Designing a minibinder against a DUF4240 domain-containing protein

The target, a DUF4240 domain-containing protein from an unclassified Rathayibacter, poses a problem of mixed chemistry. Its site sets aliphatic and aromatic side chains beside charged groups and exposed backbone. A binder has to cover the oily surface while making up for the water it strips from polar atoms.

Target sequence: MKTFDASGLEPLSDAEFWPVIDVLGGKLWQKTIASAERELARREDQQILRWAETVGLKALQLNSVIDFGGDALWCLGATIGKGQAVFEAVQTDADTFDPRWWNDSSLSVLFIGSGALERRHGPLIVTTSFTPTHKHLMHRAYPDSF

The starting binder is a helical protein of 89 residues: NLKKKTEELEEKLTKIFLEIIETVEKLNEIEKKGKKGDFDSKKFKKLLKKLKKLLDEFEELFYKGNLKEDPLFVQMYWKVKRNRRRFFN

In silico complex, binder last:
Amino acid sequence: MKTFDASGLEPLSDAEFWPVIDVLGGKLWQKTIASAERELARREDQQILRWAETVGLKALQLNSVIDFGGDALWCLGATIGKGQAVFEAVQTDADTFDPRWWNDSSLSVLFIGSGALERRHGPLIVTTSFTPTHKHLMHRAYPDSF
Amino acid sequence: NLKKKTEELEEKLTKIFLEIIETVEKLNEIEKKGKKGDFDSKKFKKLLKKLKKLLDEFEELFYKGNLKEDPLFVQMYWKVKRNRRRFFN
Repeated sequence: MKTFDASGLEPLSDAEFWPVIDVLGGKLWQKTIASAERELARREDQQILRWAETVGLKALQLNSVIDFGGDALWCLGATIGKGQAVFEAVQTDADTFDPRWWNDSSLSVLFIGSGALERRHGPLIVTTSFTPTHKHLMHRAYPDSF
Repeated sequence: NLKKKTEELEEKLTKIFLEIIETVEKLNEIEKKGKKGDFDSKKFKKLLKKLKKLLDEFEELFYKGNLKEDPLFVQMYWKVKRNRRRFFN
């Protein structure tokens, strides 16, 4: 199993990041997520990894201003997946968040980069500043990779 | 103690995830050979049954362990759900 580490990579600009999210058209569904993955998969691996780190940093930015509770990862995915204007509005005023935005599929927004890389490389894990590696657990679970 | 039980569950989930990944890689190999006219349908069906059991066990333990706030295990969970949709939807 392959592991890719995107943590610390230079984030993408807004002009490079948001067009992938814009493919969703504000619809957080399996089909629209797959379309965004295909769009991102057209890029080189390094830019896909930078995209993954960028969505992770946006998730951390939202977490700094709002506590979403137990469904936080789905809510983070939903807020980012609604697009730049919604993301910026919630970042500025957390009361803008609407809990009706999240659903089972909204989690996938956080992992579009991982999904895009899987289309090319098969099964893998991507770590980012938001999704760090648990070296202790990875060592116990992947002894040959240590 | 609770910390030790949590670590044991996380180790178990990670091992199940690795076995899921290995099983998917074997299924991918059979599909690749099938495109060349050499599709082993008996082995494919056997691996699908194994995969379904592994996916079910992972999800059961993931929910039991209340791991939906841990981004690493949530990524594993997300891939489990993705593979379920690919092979059983």

All structures and changes in binding described here are computational predictions, not measured results. Each variant is compared with the template, the best design so far, and edits are carried forward only when a variant becomes the template. Edits are always in the binder, and target residues are marked as such.

The first variant combines E69H and R82Y. Loop residue E69 only grazes target G69, G70 and L73, while R82, in helix 3, forms salt bridges with target E37 and E118. The variant scores far below the template and cannot be placed reliably on the target. Lost charge pairing is a plausible cause, but the edits cannot be separated.

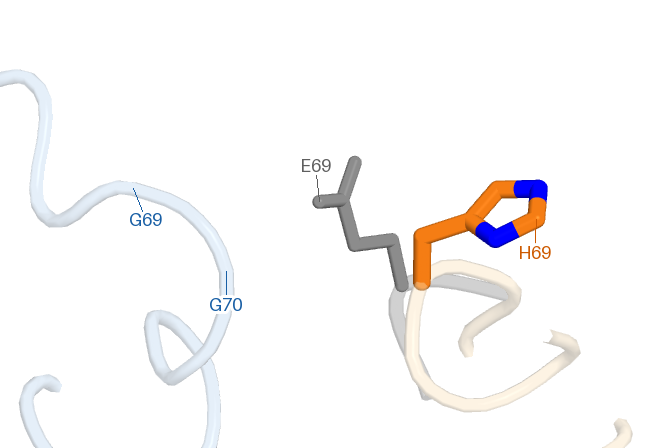
E69H laid onto the template's pose near target G69 and G70, with the old side chain gray, the new one orange and target residues blue. The close-ups each come from a single predicted structure, whose polar contacts are dashed; the text counts only contacts that most of the models share.

N28L alters a helix 1 residue that brushes target P123. The predicted effect is neutral. Leucine rests against the proline ring, while binder E11 loses its salt bridge to target R140, and the added nonpolar contact brings no net gain.

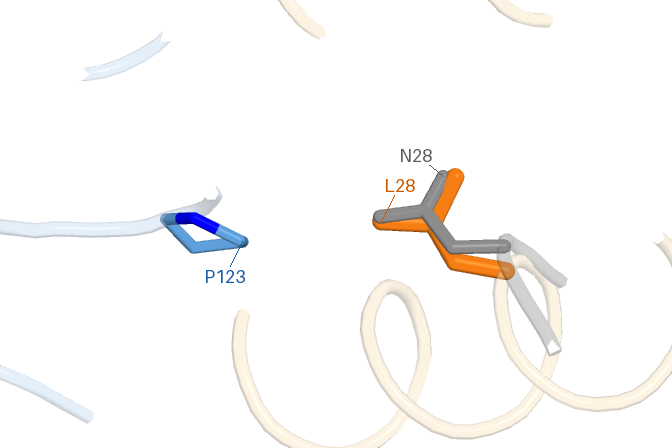
N28L beside target P123.

Next, L72Y is paired with R82Y. L72, in helix 3, lies against target H134, and R82 pairs with target E37 and E118. The predicted effect is strongly negative, and no dependable complex emerges. Sharing R82Y with the first variant casts suspicion on that edit, although neither variant isolates it.

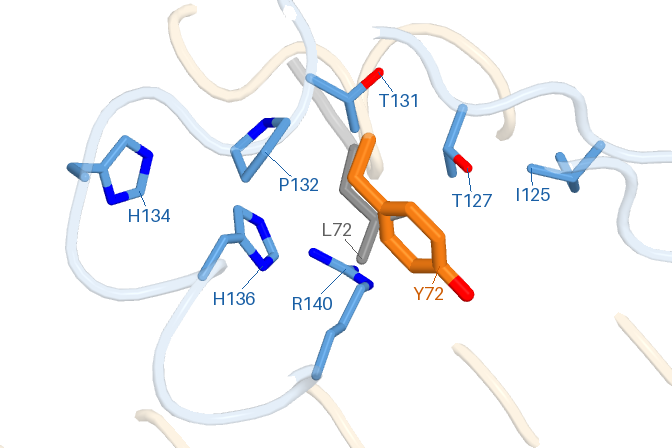
L72Y among target I125, T131, P132 and H134.

K79M replaces a well-connected lysine in helix 3. It hydrogen-bonds to target S114 and the backbone of target L124, forms a salt bridge with target E118 and touches target I125. The edit is expected to enhance affinity, and this variant becomes the template. Methionine settles against target L124, and helix 1 gains contacts with target M1, M138 and Y142. Lysine's polar bonds may not have repaid the cost of removing water from its charge, a cost methionine avoids.

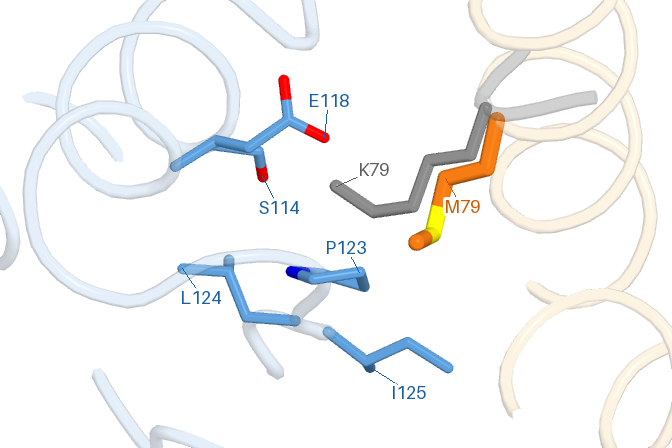
K79M with target S114, E118, P123, L124 and I125.

E11Y changes a helix 1 glutamate that lies along target R140 and forms a salt bridge with it. The variant scores level with the template. Tyrosine covers target R140 and A141, so the ring may make up for the ion pair, or the pair may be worth little.

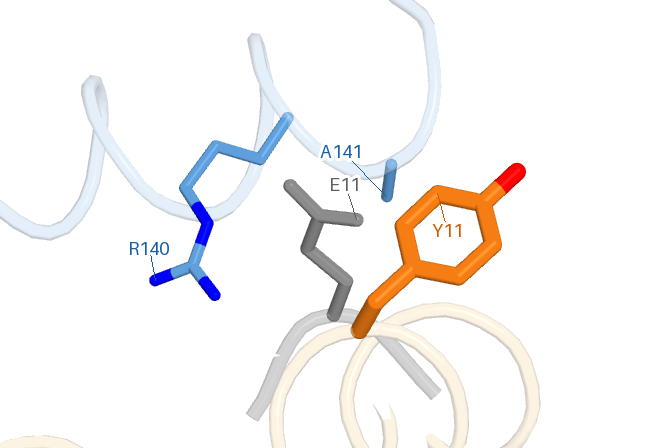
E11Y next to target R140 and A141.

E19Q and L72F come together. E19, in helix 1, has no lasting contact with the target, while L72 touches target H134 and L137. The predicted effect is positive, and both edits pass into the template. Q19 stays clear of the target, F72 meets target T133, H134 and M138, and binder D70 gains a hydrogen bond to target H134. A better fit by the larger ring is the likelier explanation, though removing the charge at position 19 could contribute.

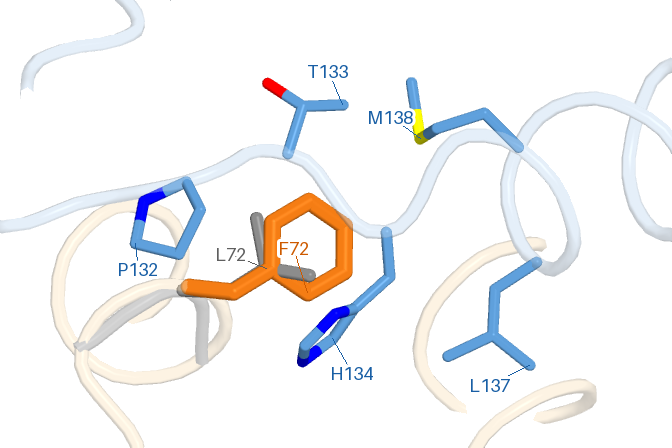
L72F with target T133, H134, L137 and M138.

F72W further enlarges the ring that sits against target T133, H134 and M138. Predicted affinity is essentially unchanged. Tryptophan keeps these partners and reaches target I125, as does binder M79. There seems to be room for the extra bulk but no reward for it.

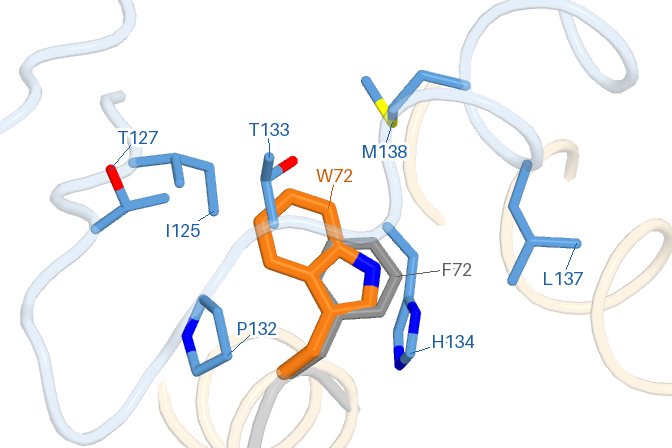
F72W with target I125, T133, H134 and M138.

E7L edits a helix 1 residue in only glancing contact with target R140. It scores on a par with the template. The leucine finds no stable partner, probably because it lies too far toward the rim.

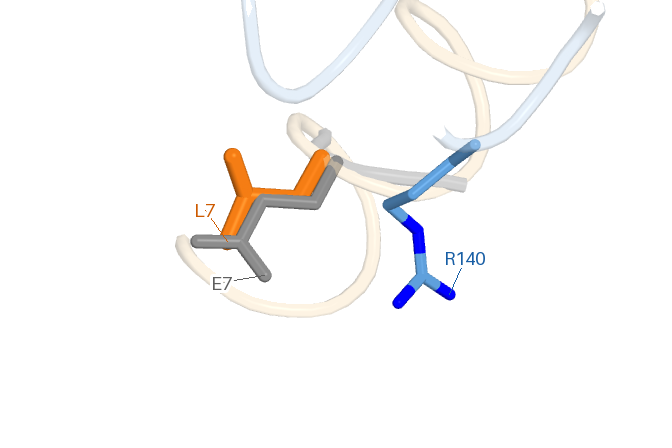
E7L near target R140.

F17A removes a helix 1 ring that rests on target M1 and I125. This is expected to reduce affinity sharply. Alanine reaches neither residue, and binder E25 loses its hold on target M1 and P123. Binder L18 and I21 pick up contacts, but apparently cannot replace the ring, which may both cover nonpolar surface and seat the helix.

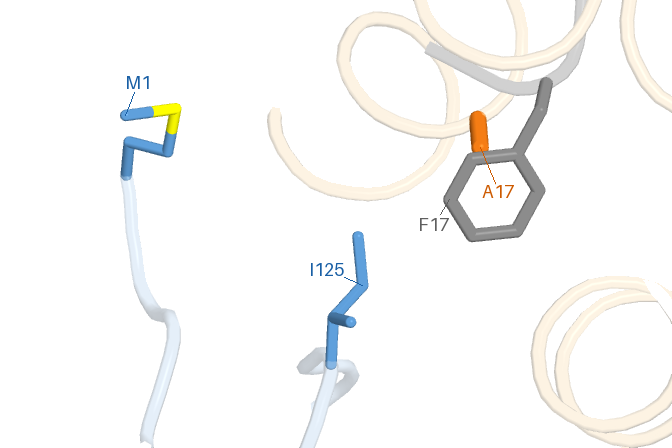
F17A with target M1 and I125.

V74A trims a helix 3 valine that touches target L73, L107 and F111. The predicted effect is negligible. Alanine only skims the same residues, and binder W78 gains contact with target G115. Filling this nonpolar patch seems to matter less than the valine's contacts would suggest.

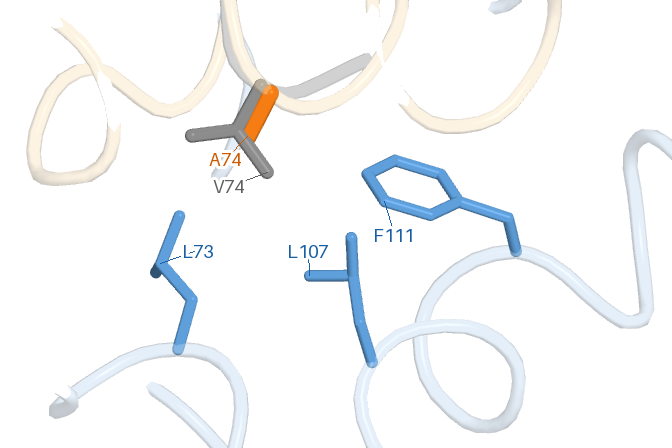
V74A facing target L73, L107 and F111.

E69G is combined with Q75M. E69 now leans on target G70, while Q75, in helix 3, touches target F111 and hydrogen-bonds to the backbone of target V126. The pair scores about the same as the template. Glycine gives up the loop contact, and methionine lies against target F111 and I125. Nonpolar contact may offset the missing hydrogen bond.

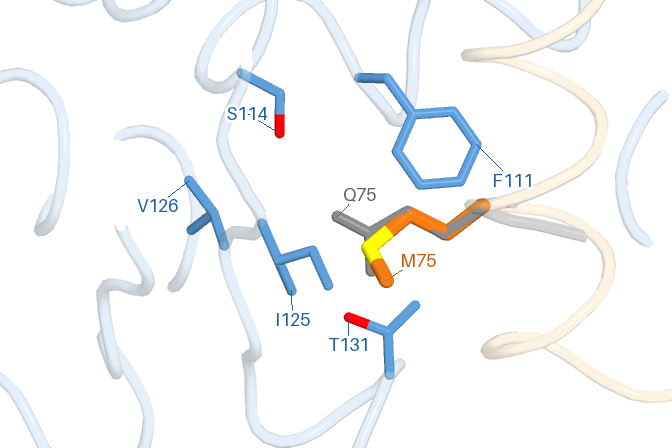
Q75M with target F111, S114, I125 and V126.

V74L puts a longer side chain in place of the valine facing target L73, L107 and F111. The variant scores below the template. Leucine keeps target L73 and L107 but trades target F111 for target W74. Since alanine is tolerated, the likely trouble is limited room or an unsuitable shape.

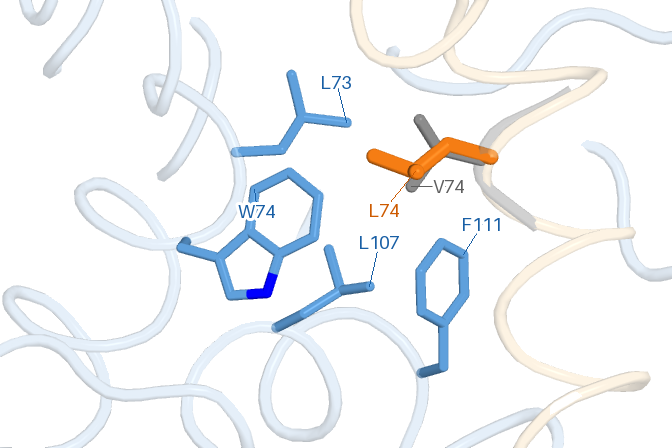
V74L with target L73, W74, L107 and F111.

L18P changes a helix 1 leucine lying across target M138, A141 and Y142. No appreciable change in affinity is predicted. Proline holds none of these contacts, while binder F72 gains one with target L137. The leucine appears dispensable, but proline usually disrupts helices, so this tolerance deserves caution.

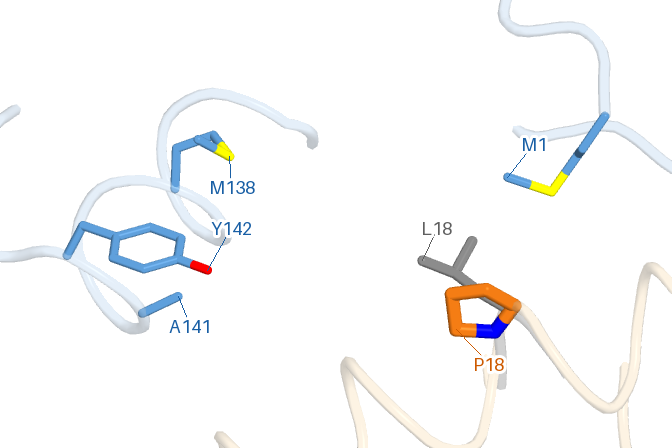
L18P near target M138, A141 and Y142.

E10K is tried with E69G. E10, in helix 1, rests on target L137, and E69 on target G70. The predicted effect is neutral. Lysine keeps the contact despite its opposite charge, suggesting that the hydrocarbon stem does the touching, and G69 makes no persistent contact.

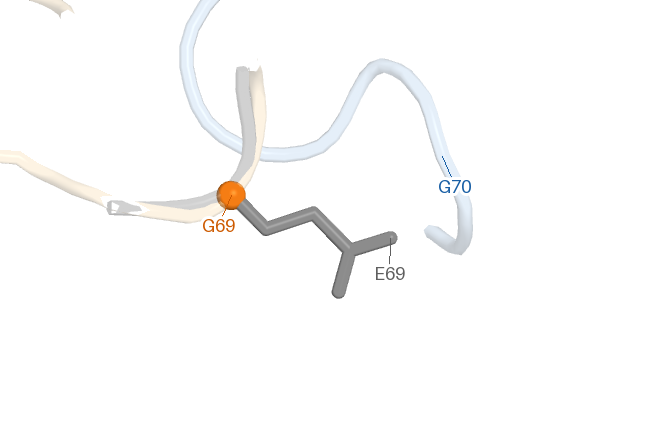
E69G beside target G70.

K15E reverses the charge of a helix 1 residue touching target A141. The variant scores alongside the template. Glutamate comes only just within reach of target R140 and forms no salt bridge, which may be why the complementary charge adds nothing.

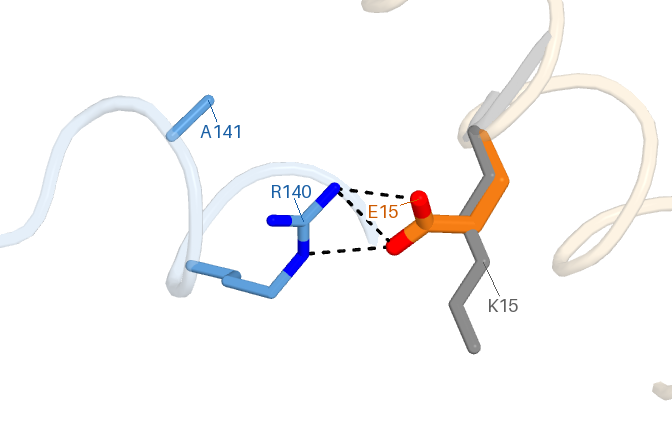
K15E near target R140 and A141.

Q75E swaps an amide for an acid at the residue that touches target F111 and bonds to the backbone of target V126. The predicted effect is strongly negative. Yet glutamate keeps both contacts, reaches target I125 and adds a hydrogen bond to target S114. The likely cost is burying a negative charge among nonpolar groups with no positive partner, which neither glutamine nor methionine requires.

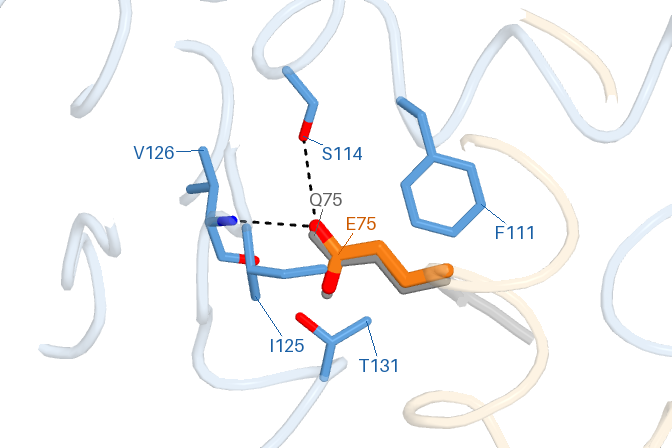
Q75E with target F111, S114, I125 and V126.

R82H replaces the arginine that bridges to target E37 and E118. It is expected to reduce affinity. Histidine keeps only a hydrogen bond to target E118. Being shorter and mostly uncharged, it probably cannot serve both acids, and this single edit supports the earlier suspicion about losing arginine.

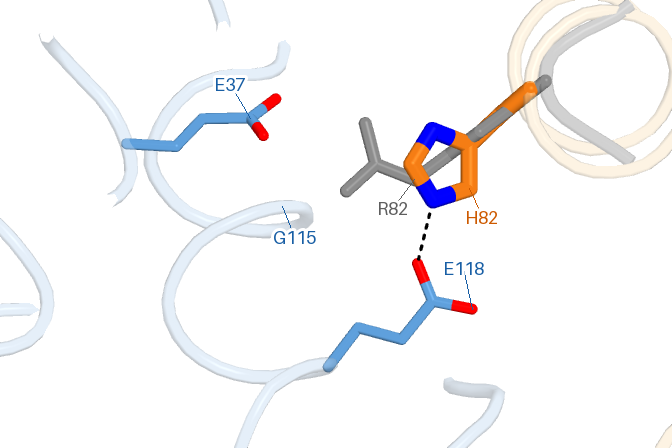
R82H with target E37, G115 and E118.

L18S and R82A shorten both the leucine on target M138, A141 and Y142 and the arginine paired with target E37 and E118. The variant scores far below the template, and its binding mode is too uncertain to interpret. Because position 18 accepts even proline, R82A is the likelier cause, though serine is not tested alone.

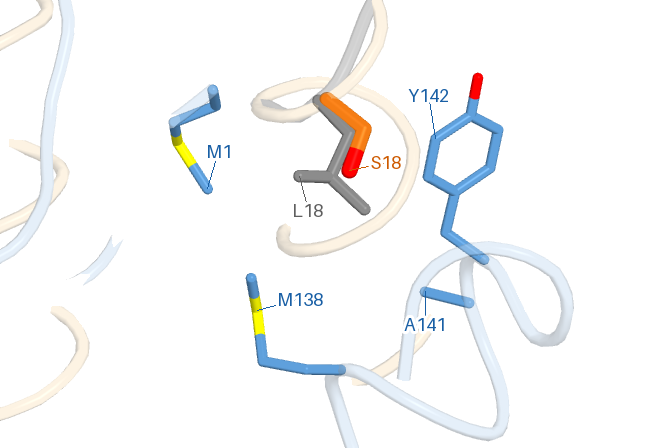
L18S laid onto the template's pose near target M138, A141 and Y142.

E7L returns alongside L18K. E7 lies just at the edge of target R140, and L18 covers target M138, A141 and Y142. Predicted affinity holds steady. L7 grazes target H136 and L137, while K18 stays against target A141 and Y142 and hydrogen-bonds to the backbone of target A141. This position seems open enough to accommodate a charge.

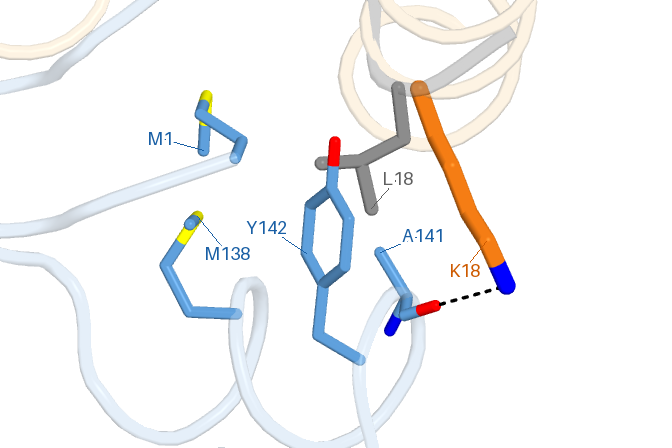
L18K with target M138, A141 and Y142.

The best design overall carries E19Q, L72F and K79M. It scores above the starting design, and its interface is modelled with confidence.

Final sequence: NLKKKTEELEEKLTKIFLQIIETVEKLNEIEKKGKKGDFDSKKFKKLLKKLKKLLDEFEELFYKGNLKEDPFFVQMYWMVKRNRRRFFN

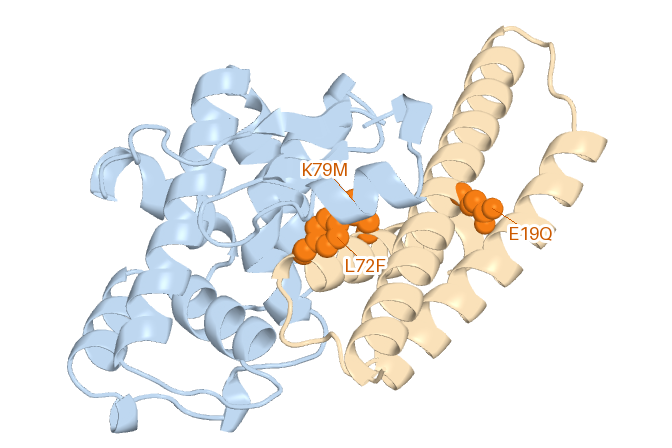
The final complex, with the target pale blue, the binder pale orange and the side chains that differ from the start as orange spheres.

The predictions favor a binder that covers this target's nonpolar surface and places charge selectively. The clearest anchors are F17, a large hydrophobic ring against target M1 and I125, and R82, a long positive side chain reaching target E37 and E118. Position 79 favors methionine over lysine beside target P123 and L124. Position 72 suits phenylalanine or tryptophan against target T133, H134 and M138, although its predicted gain comes together with E19Q. Position 75 is best kept neutral, as glutamine or possibly methionine, and position 74 small, as valine or alanine. Binder K68, W78 and R85 also contact the target, but their importance is untested.

The changes to avoid are removing the ring at position 17, replacing the arginine at 82, putting an acid at 75 and crowding 74 with leucine. The edits tried at binder positions 7, 10, 11, 15, 18 and 28 offer little predicted benefit, even when they add contacts.